# A minibinder for a Streptomyces 2'-5' RNA ligase family protein

Target sequence: MRGRTVGSGWAHALGETALTILLPDADPLIREDFPAHVSVLFPFLHRDRIDPSVRRRLGELMRTHEPFGLTFSEFGRYPGVLYLDPWPADPVRALTKSVVEAWPECAPYRGIFGEDGLQPHLTLANSLGPEAAPAVYDALEAALAPLLPLTVTVRHVTLVTWDGTAWRDTERFALGTGSPVQGP

Starting binder, 66 residues: LSENMTPKERGYYVAEEMVEEYSEQMAEYEKQLEETPESDTERREEIEDEMDEWDFYMNNKLKEFL

Here is the predicted structure of the unmutated complex.
């Protein structure tokens, strides 16, 4: 038996899930095998732990957040990664905070980027390679820039599950309107 | 470290550490191949298999920016 298949990384973990904002209008921008999205919490609970009570709690939590708009206009780069910054980012951070408070065992990004994880972002490509030359990024940005700015309205958060081959959307949780105002 | 950095700065720092880790280990494998006689095909194949596994592992780590 080869240890490589054991611990091979995120994409091989059957039944792992994420909470995400799917953005089909941004799909033409994506240079990967996943749909355009902004992650809310990655990873979330394993699918075997998502029972009716978890689903009810998610529904309740999401209804406390109002729909919001996001605009994408600015590229960002990490080594091997091209992304877009959403504006404003705070409504996405608020979604993440709500879910992490309810399920504190779900560390954003497995803790790799610190306790709070990454800023909200729309990944365009993440398999460019660790030593991708600036020209690779320049070419992608030039090809994609005419499609910007892109504005979307966020009305739900989607639970996606890794089925062994691809991320599949399994359930949507609508954001609410007229949510109670918190505070004294 | 992480408390004084913005999330973007942490993302960049982590990605730079991944690139450094990748390059250092690849250089070590290349050194091992240079030190292994061409006639020792079994040992050379073992090293090449480890290089392939390392390359696969590092590419999957970049997907953590999902």
């Amino acid at each position: 038996m080869r240890g490589r298949t054991v611990g091979s990384g995120w994409a091989h973990a059957l039944g792992e899930t994420a909470l995400t904002i799917l953005l089909p209008d941004a799909d033409p921008l994506i240079r990967e095998d996943f749909p355009a999205h902004v992650s809310v919490l990655f990873p979330f609970l394993h699918r075997d732990r998502i029972d009716p009570s978890v689903r009810r709690r998610l529904g309740e939590l999401m209804r406390t957040h109002e729909p919001f708009g996001l605009t994408f206009s600015e590229f960002g780069r990490y080594p091997g990664v091209l992304y877009l910054d959403p504006w404003p980012a705070d409504p996405v951070r608020a979604l993440t905070k709500s879910v992490v408070e309810a399920w504190p065992e779900c560390a954003p990004y497995r803790g790799i980027f610190g306790e709070d994880g990454l800023q909200p972002h729309l990944t365009l490509a993440n398999s460019l390679g660790p030593e991708a030359a600036p020209a690779v990024y320049d070419a992608l940005e030039a090809a994609l820039a005419p499609l910007l700015p892109l504005t979307v309205t966020v009305r739900h958060v989607t639970l996606v599950t890794w089925d062994g081959t691809a991320w599949r959307d399994t359930e949507r949780f609508a954001l609410g309107t007229g949510s109670p105002v918190q505070g004294p | 470290l992480s408390e004084n950095m913005t999330p973007k700065e942490r993302g960049y720092y982590v990605a730079e550490e991944m690139v450094e880790e990748y390059s250092e280990q690849m250089a070590e494998y290349e050194k091992q191949l240079e030190e292994t006689p061409e006639s020792d095909t079994e040992r050379r194949e073992e090293i090449e298999d480890e290089m392939d596994e390392w390359d696969f592992y590092m590419n999957n780590k970049l997907k953590e920016f999902l």

All structures and outcomes here are computer predictions, not experimental measurements.

## G11->P

G11->P is predicted to diminish binding. The binder's G11, in helix 1, only grazes the target's Y78, F113 and L118, and the proline mutant cannot be placed reliably. Proline lacks a backbone NH and probably distorts the helix. The starting design remains the current lead.

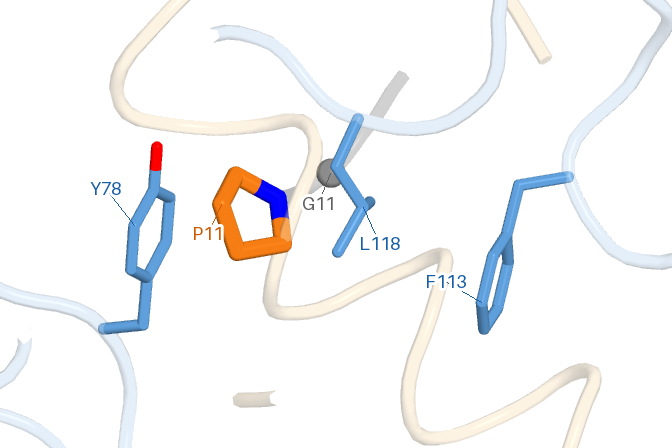
G11->P beside the target's Y78, F113 and L118, with the old residue gray, the new one orange and the target's residues blue. Here and below, any dashes link polar atoms that lie close in one sampled model; the discussion ignores those that don't recur across predictions.

## L66->F

Predicted affinity increases with L66->F. The binder's C-terminal leucine lies against the target's F34, F42 and W167, with backbone hydrogen bonds to S39 and Y109. Phenylalanine keeps these, reaches H37 and adds a backbone bond to H121. The larger ring plausibly fills this aromatic pocket better, and the mutant becomes the current lead.

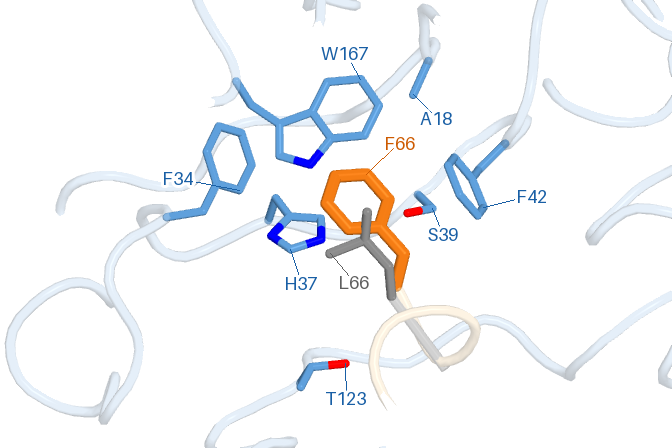
L66->F among the target's F34, H37, F42 and W167.

## F66->Q

F66->Q brings a large predicted loss and is dropped. No dependable bound structure emerges, but a polar amide is probably a poor substitute for a ring surrounded by the target's F34, H37, F42 and W167.

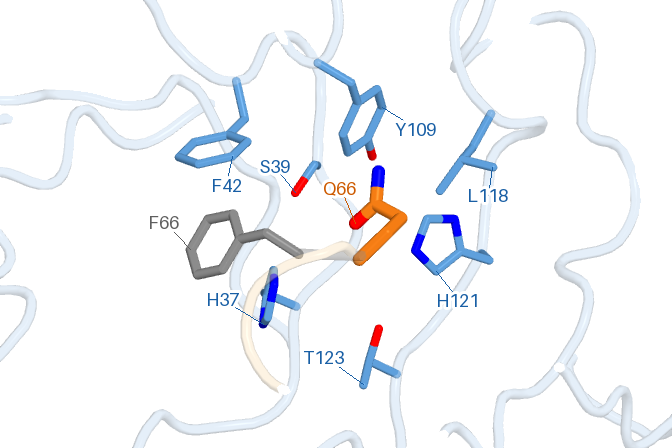
F66->Q laid onto the earlier design's pose, near the target's H37, S39 and F42.

## D49->W

Predicted binding is essentially unchanged by D49->W. In binder helix 2, a salt bridge to the target's R2 gives way to packing against M1 and R2, while the binder's F56 loses touch with the target's V6. The target's N-terminus seems to offer little net reward, and D49 stays.

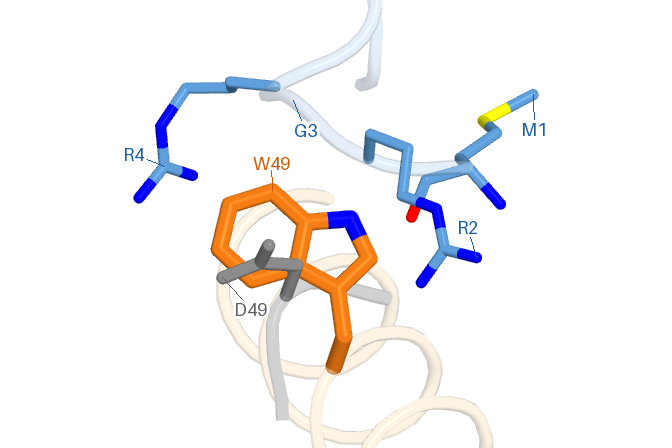
D49->W beside the target's M1 and R2.

## F65->D

With F65->D, predicted affinity decreases sharply. F65, at the end of binder helix 2, nestles among the target's Y78, V81, F113 and L118, its backbone bonded to H121 and T123. The mutant's placement is uncertain, but burying a carboxylate in that hydrophobic pocket should be costly. F65 is retained.

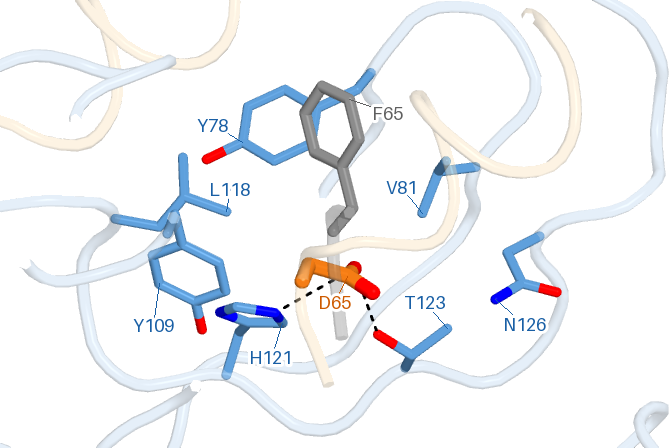
F65->D with the target's Y78, V81, L118, H121 and T123.

## L62->F

L62->F is predicted to boost binding. In binder helix 2, leucine touches the target's G129 and P130, whereas phenylalanine contacts P79 and P130. Aromatic faces stack well on proline rings, which may outweigh the lost packing between the binder's E64 and the target's R110. The current lead now carries L66->F/L62->F.

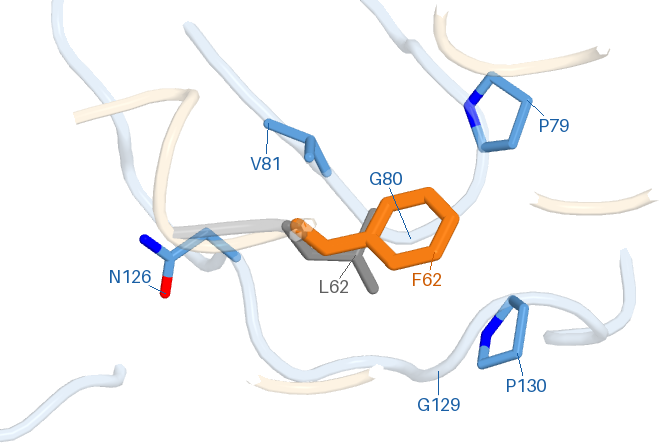
L62->F near the target's P79, G129 and P130.

## F66->Q with F62 present

On this background, F66->Q reduces predicted binding. Glutamine preserves the backbone bonds to the target's S39, Y109 and H121 and still touches F42, but loses H37 and W167. With those bonds intact, the cost probably lies in side-chain packing. F66 stays.

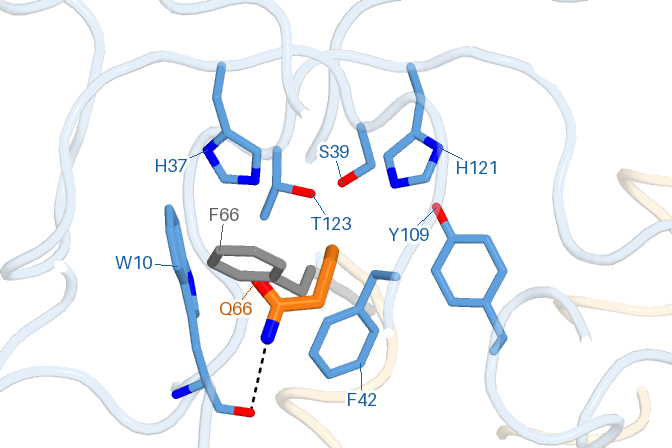
F66->Q near the target's H37, S39, F42, Y109 and H121.

## E16->K

E16->K gives a large predicted gain and joins the current lead. Both side chains, in binder helix 1, merely brush the target's P79, so local contacts do not explain it, though the charge reversal may matter on so acidic a binder.

The binder also shifts. Its V14 gains the target's I112, its V19 and Y22 move from the target's P130 to L128, and its S23 loses a hydrogen bond to the target's E131. In the new arrangement, the binder's F66 occupies the Y78/V81/F113/L118 pocket that held F65, and F65 lies against the target's Y109, R110, I112 and F113.

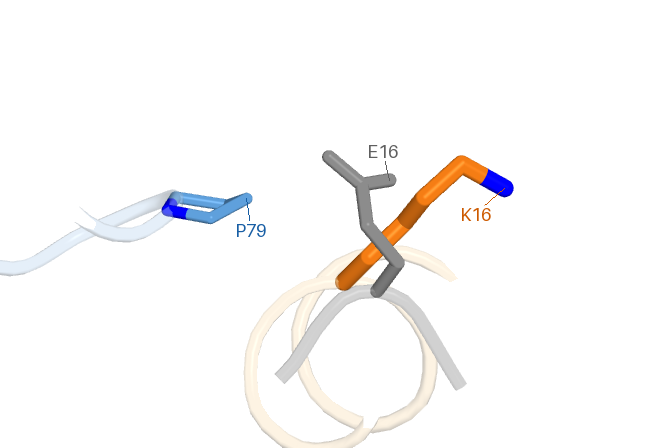
E16->K beside the target's P79.

## Y57->F

Y57->F makes no real difference to predicted affinity. Without its hydroxyl, this ring in binder helix 2 touches the target's G9 instead of W10. Neither the hydroxyl nor that particular contact appears essential, and Y57 is kept.

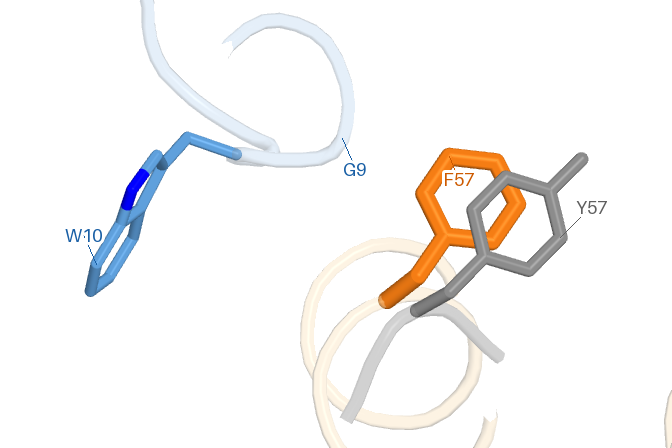
Y57->F beside the target's G9 and W10.

## F66->Y

Predicted binding is reduced by F66->Y. Phenylalanine sits among the target's Y78, V81, F113 and L118, whereas tyrosine returns to the F34/H37/F42/W167 pocket, and the binder's F65 loses the target's Y109 and R110. The hydroxyl may be hard to bury in the more hydrophobic site, so that the C-terminus settles less favorably. The current lead keeps F66.

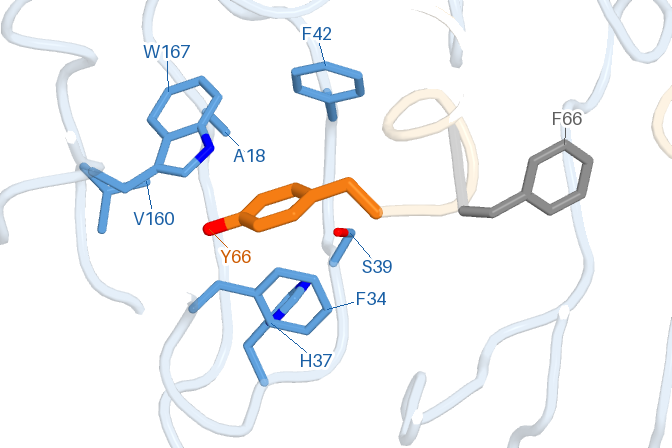
F66->Y with the old binder laid onto the new pose, among the target's F34, H37, F42 and W167.

## G11->E

A large predicted loss follows G11->E, and the mutant has no trustworthy placement. Glutamate suits helices, so backbone distortion is an unlikely cause. Together with the proline result, this suggests little room between binder position 11 and the target's Y78, F113 and L118, particularly for a charge. Glycine stays.

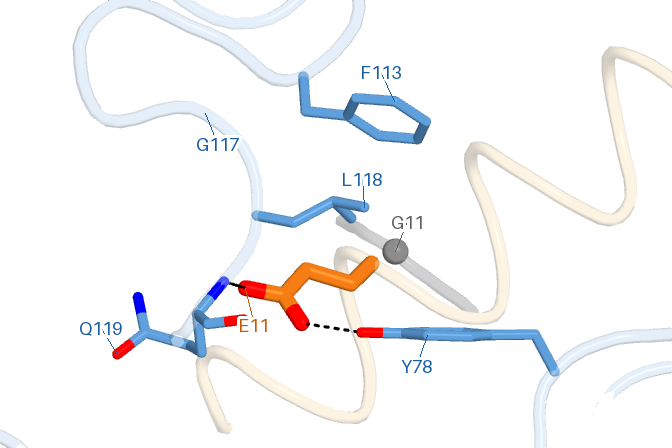
G11->E facing the target's Y78, F113 and L118.

## K8->I

K8->I leaves predicted affinity about level. Early in binder helix 1, isoleucine keeps lysine's contact with the target's Q119 but gives up the salt bridge to D85. The binder's R10 also loses its hydrogen bond to the target's F113 backbone. Neither interaction looks indispensable, and the current lead stands.

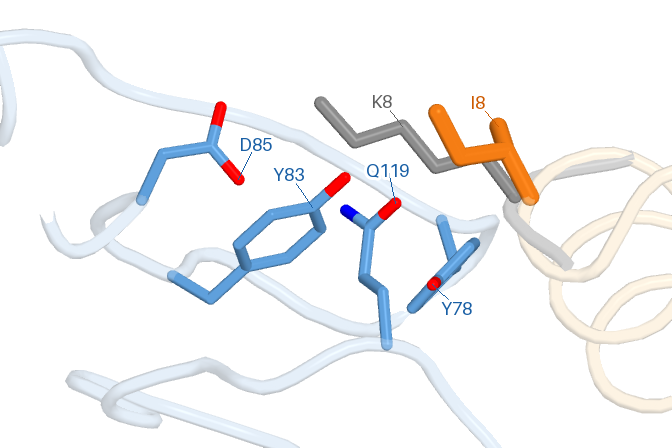
K8->I near the target's D85 and Q119.

## E64->K

E64->K is predicted to diminish binding greatly and is discarded. Glutamate, in binder helix 2, rests on the target's F42 and forms a salt bridge with R110. Lysine contacts the target's W10 and I112 instead, perhaps repelled by the arginine. The whole binder shifts, its V19 and Y22 sliding from the target's L128 back to P130.

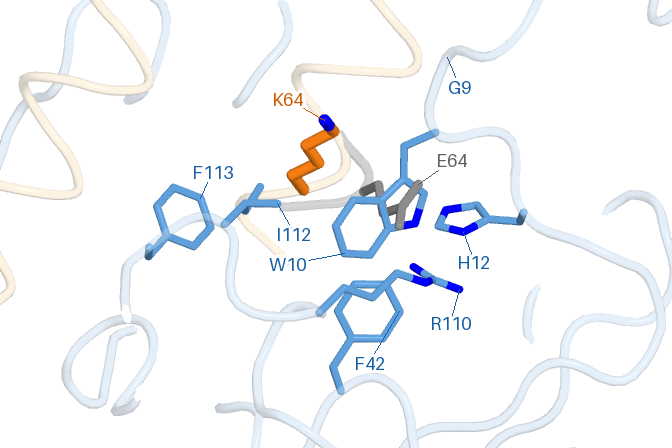
E64->K with the target's W10, F42, R110 and I112.

## K61->R

Predicted affinity decreases steeply with K61->R. Both residues, in binder helix 2, are positive and lie against the target's W10, so the local contact offers no explanation. The binder moves, however: its V19 and Y22 trade the target's L128 for P130, and V19 also leaves P79. The bulkier guanidinium may disfavor the current lead's arrangement, and K61 remains.

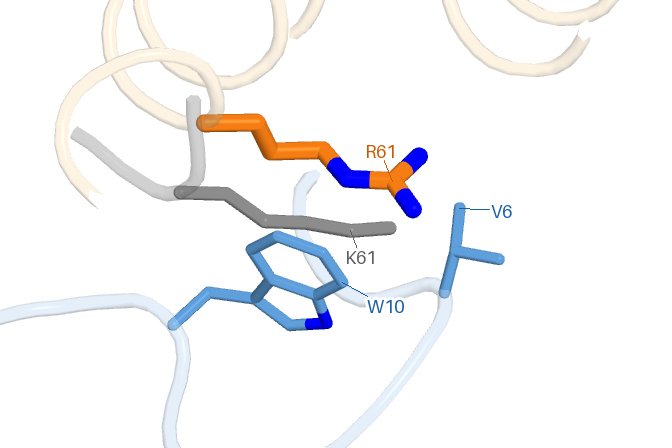
K61->R beside the target's V6 and W10.

## E64->Q

With E64->Q, predicted binding holds steady. Glutamine gives up the salt bridge to the target's R110 but keeps F42, contacts W10 and H12, and hydrogen-bonds to H12 and the A11 backbone. These new interactions may compensate, suggesting that lysine's problem was its positive charge more than the missing bridge. E64 is carried forward.

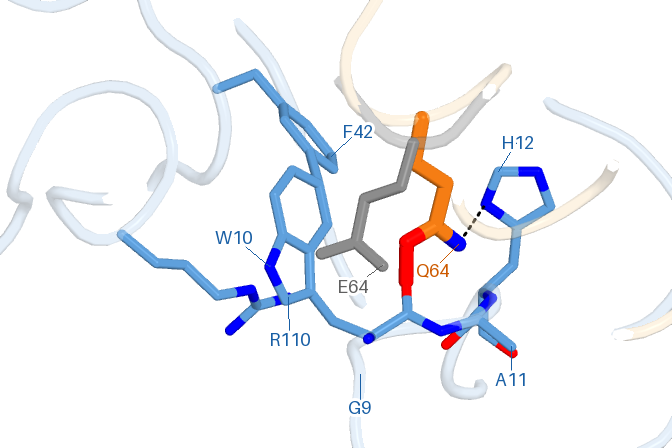
E64->Q near the target's W10, A11, H12, F42 and R110.

## R10->A

R10->A produces a large predicted loss. Arginine, in binder helix 1, hydrogen-bonds to the target's F113 backbone, whereas alanine only touches that residue. The binder shifts, and its V19, Y22 and M58 all leave the target's L128. Since K8->I lost the same hydrogen bond without penalty, arginine's length or charge may matter more than the bond itself. R10 stays.

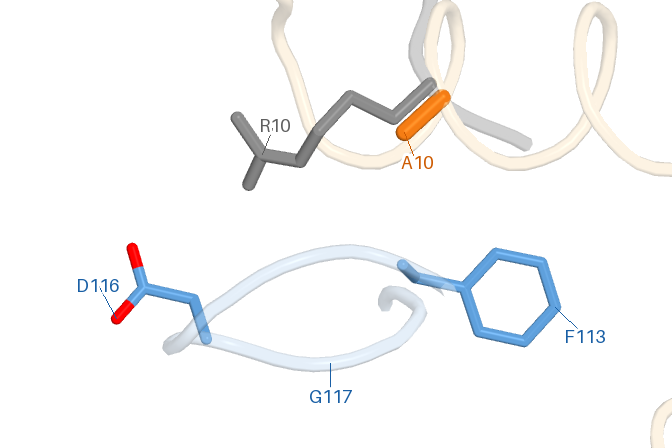
R10->A near the target's F113, D116 and G117.

## F62->L

Predicted affinity decreases markedly with the reversion F62->L. Phenylalanine now contacts the target's G80, V81, N126, S127 and L128, while leucine falls back on G129 and P130. The binder's N59 loses the target's L128, and its F65 returns to the target's Y78 and V81. The ring at 62 appears to help hold helix 2 in place, and it is retained.

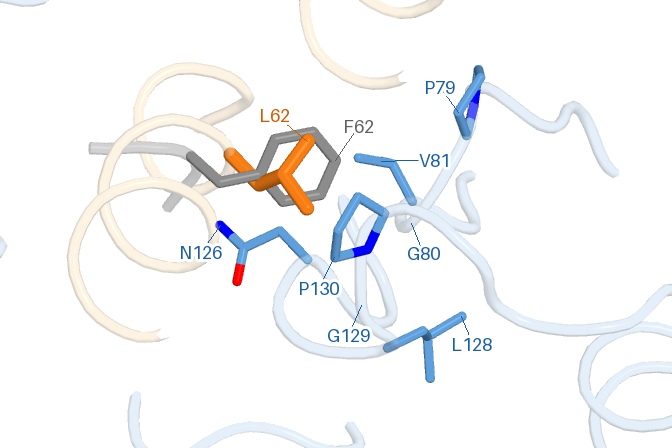
F62->L among the target's G80, V81, N126, L128, G129 and P130.

## The final design

The best design carries E16->K/L62->F/L66->F. Its predicted binding is far better than that of the starting design, and its interface is modelled with confidence.

Final sequence: LSENMTPKERGYYVAKEMVEEYSEQMAEYEKQLEETPESDTERREEIEDEMDEWDFYMNNKFKEFF

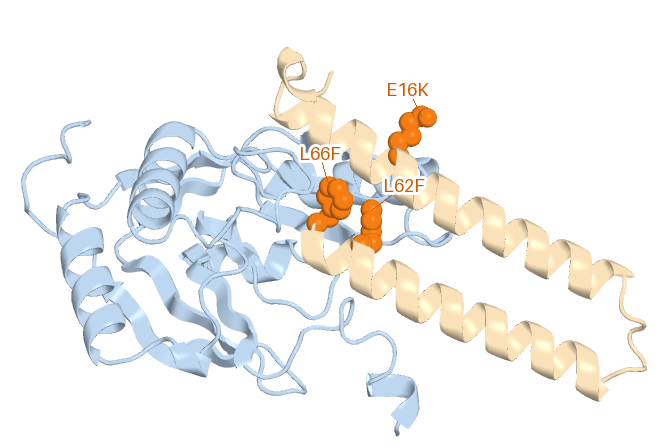
The final complex, with the target pale blue, the binder pale orange and the side chains that differ from the start as orange spheres.

## What this target wants

The predictions favor a binder anchored by three C-terminal phenylalanines: F62 against the target's G80, V81 and N126 to L128, F65 against Y109, R110, I112 and F113, and F66 among Y78, V81, F113 and L118. They disfavor leucine at 62, aspartate at 65, and leucine, glutamine or tyrosine at 66.

In binder helix 1, they favor arginine over alanine at 10, lysine over glutamate at 16, and glycine over proline or glutamate at 11. In helix 2, position 61 prefers lysine to arginine, and 64 accepts glutamate or glutamine but not lysine. Positions 8, 49 and 57 tolerate the replacements tried.

The binder's V19 and Y22 are best kept against the target's L128. Mutants of the final design that send them back to P130 all show large predicted losses, so even a conservative replacement needs checking for its effect on how the whole binder sits.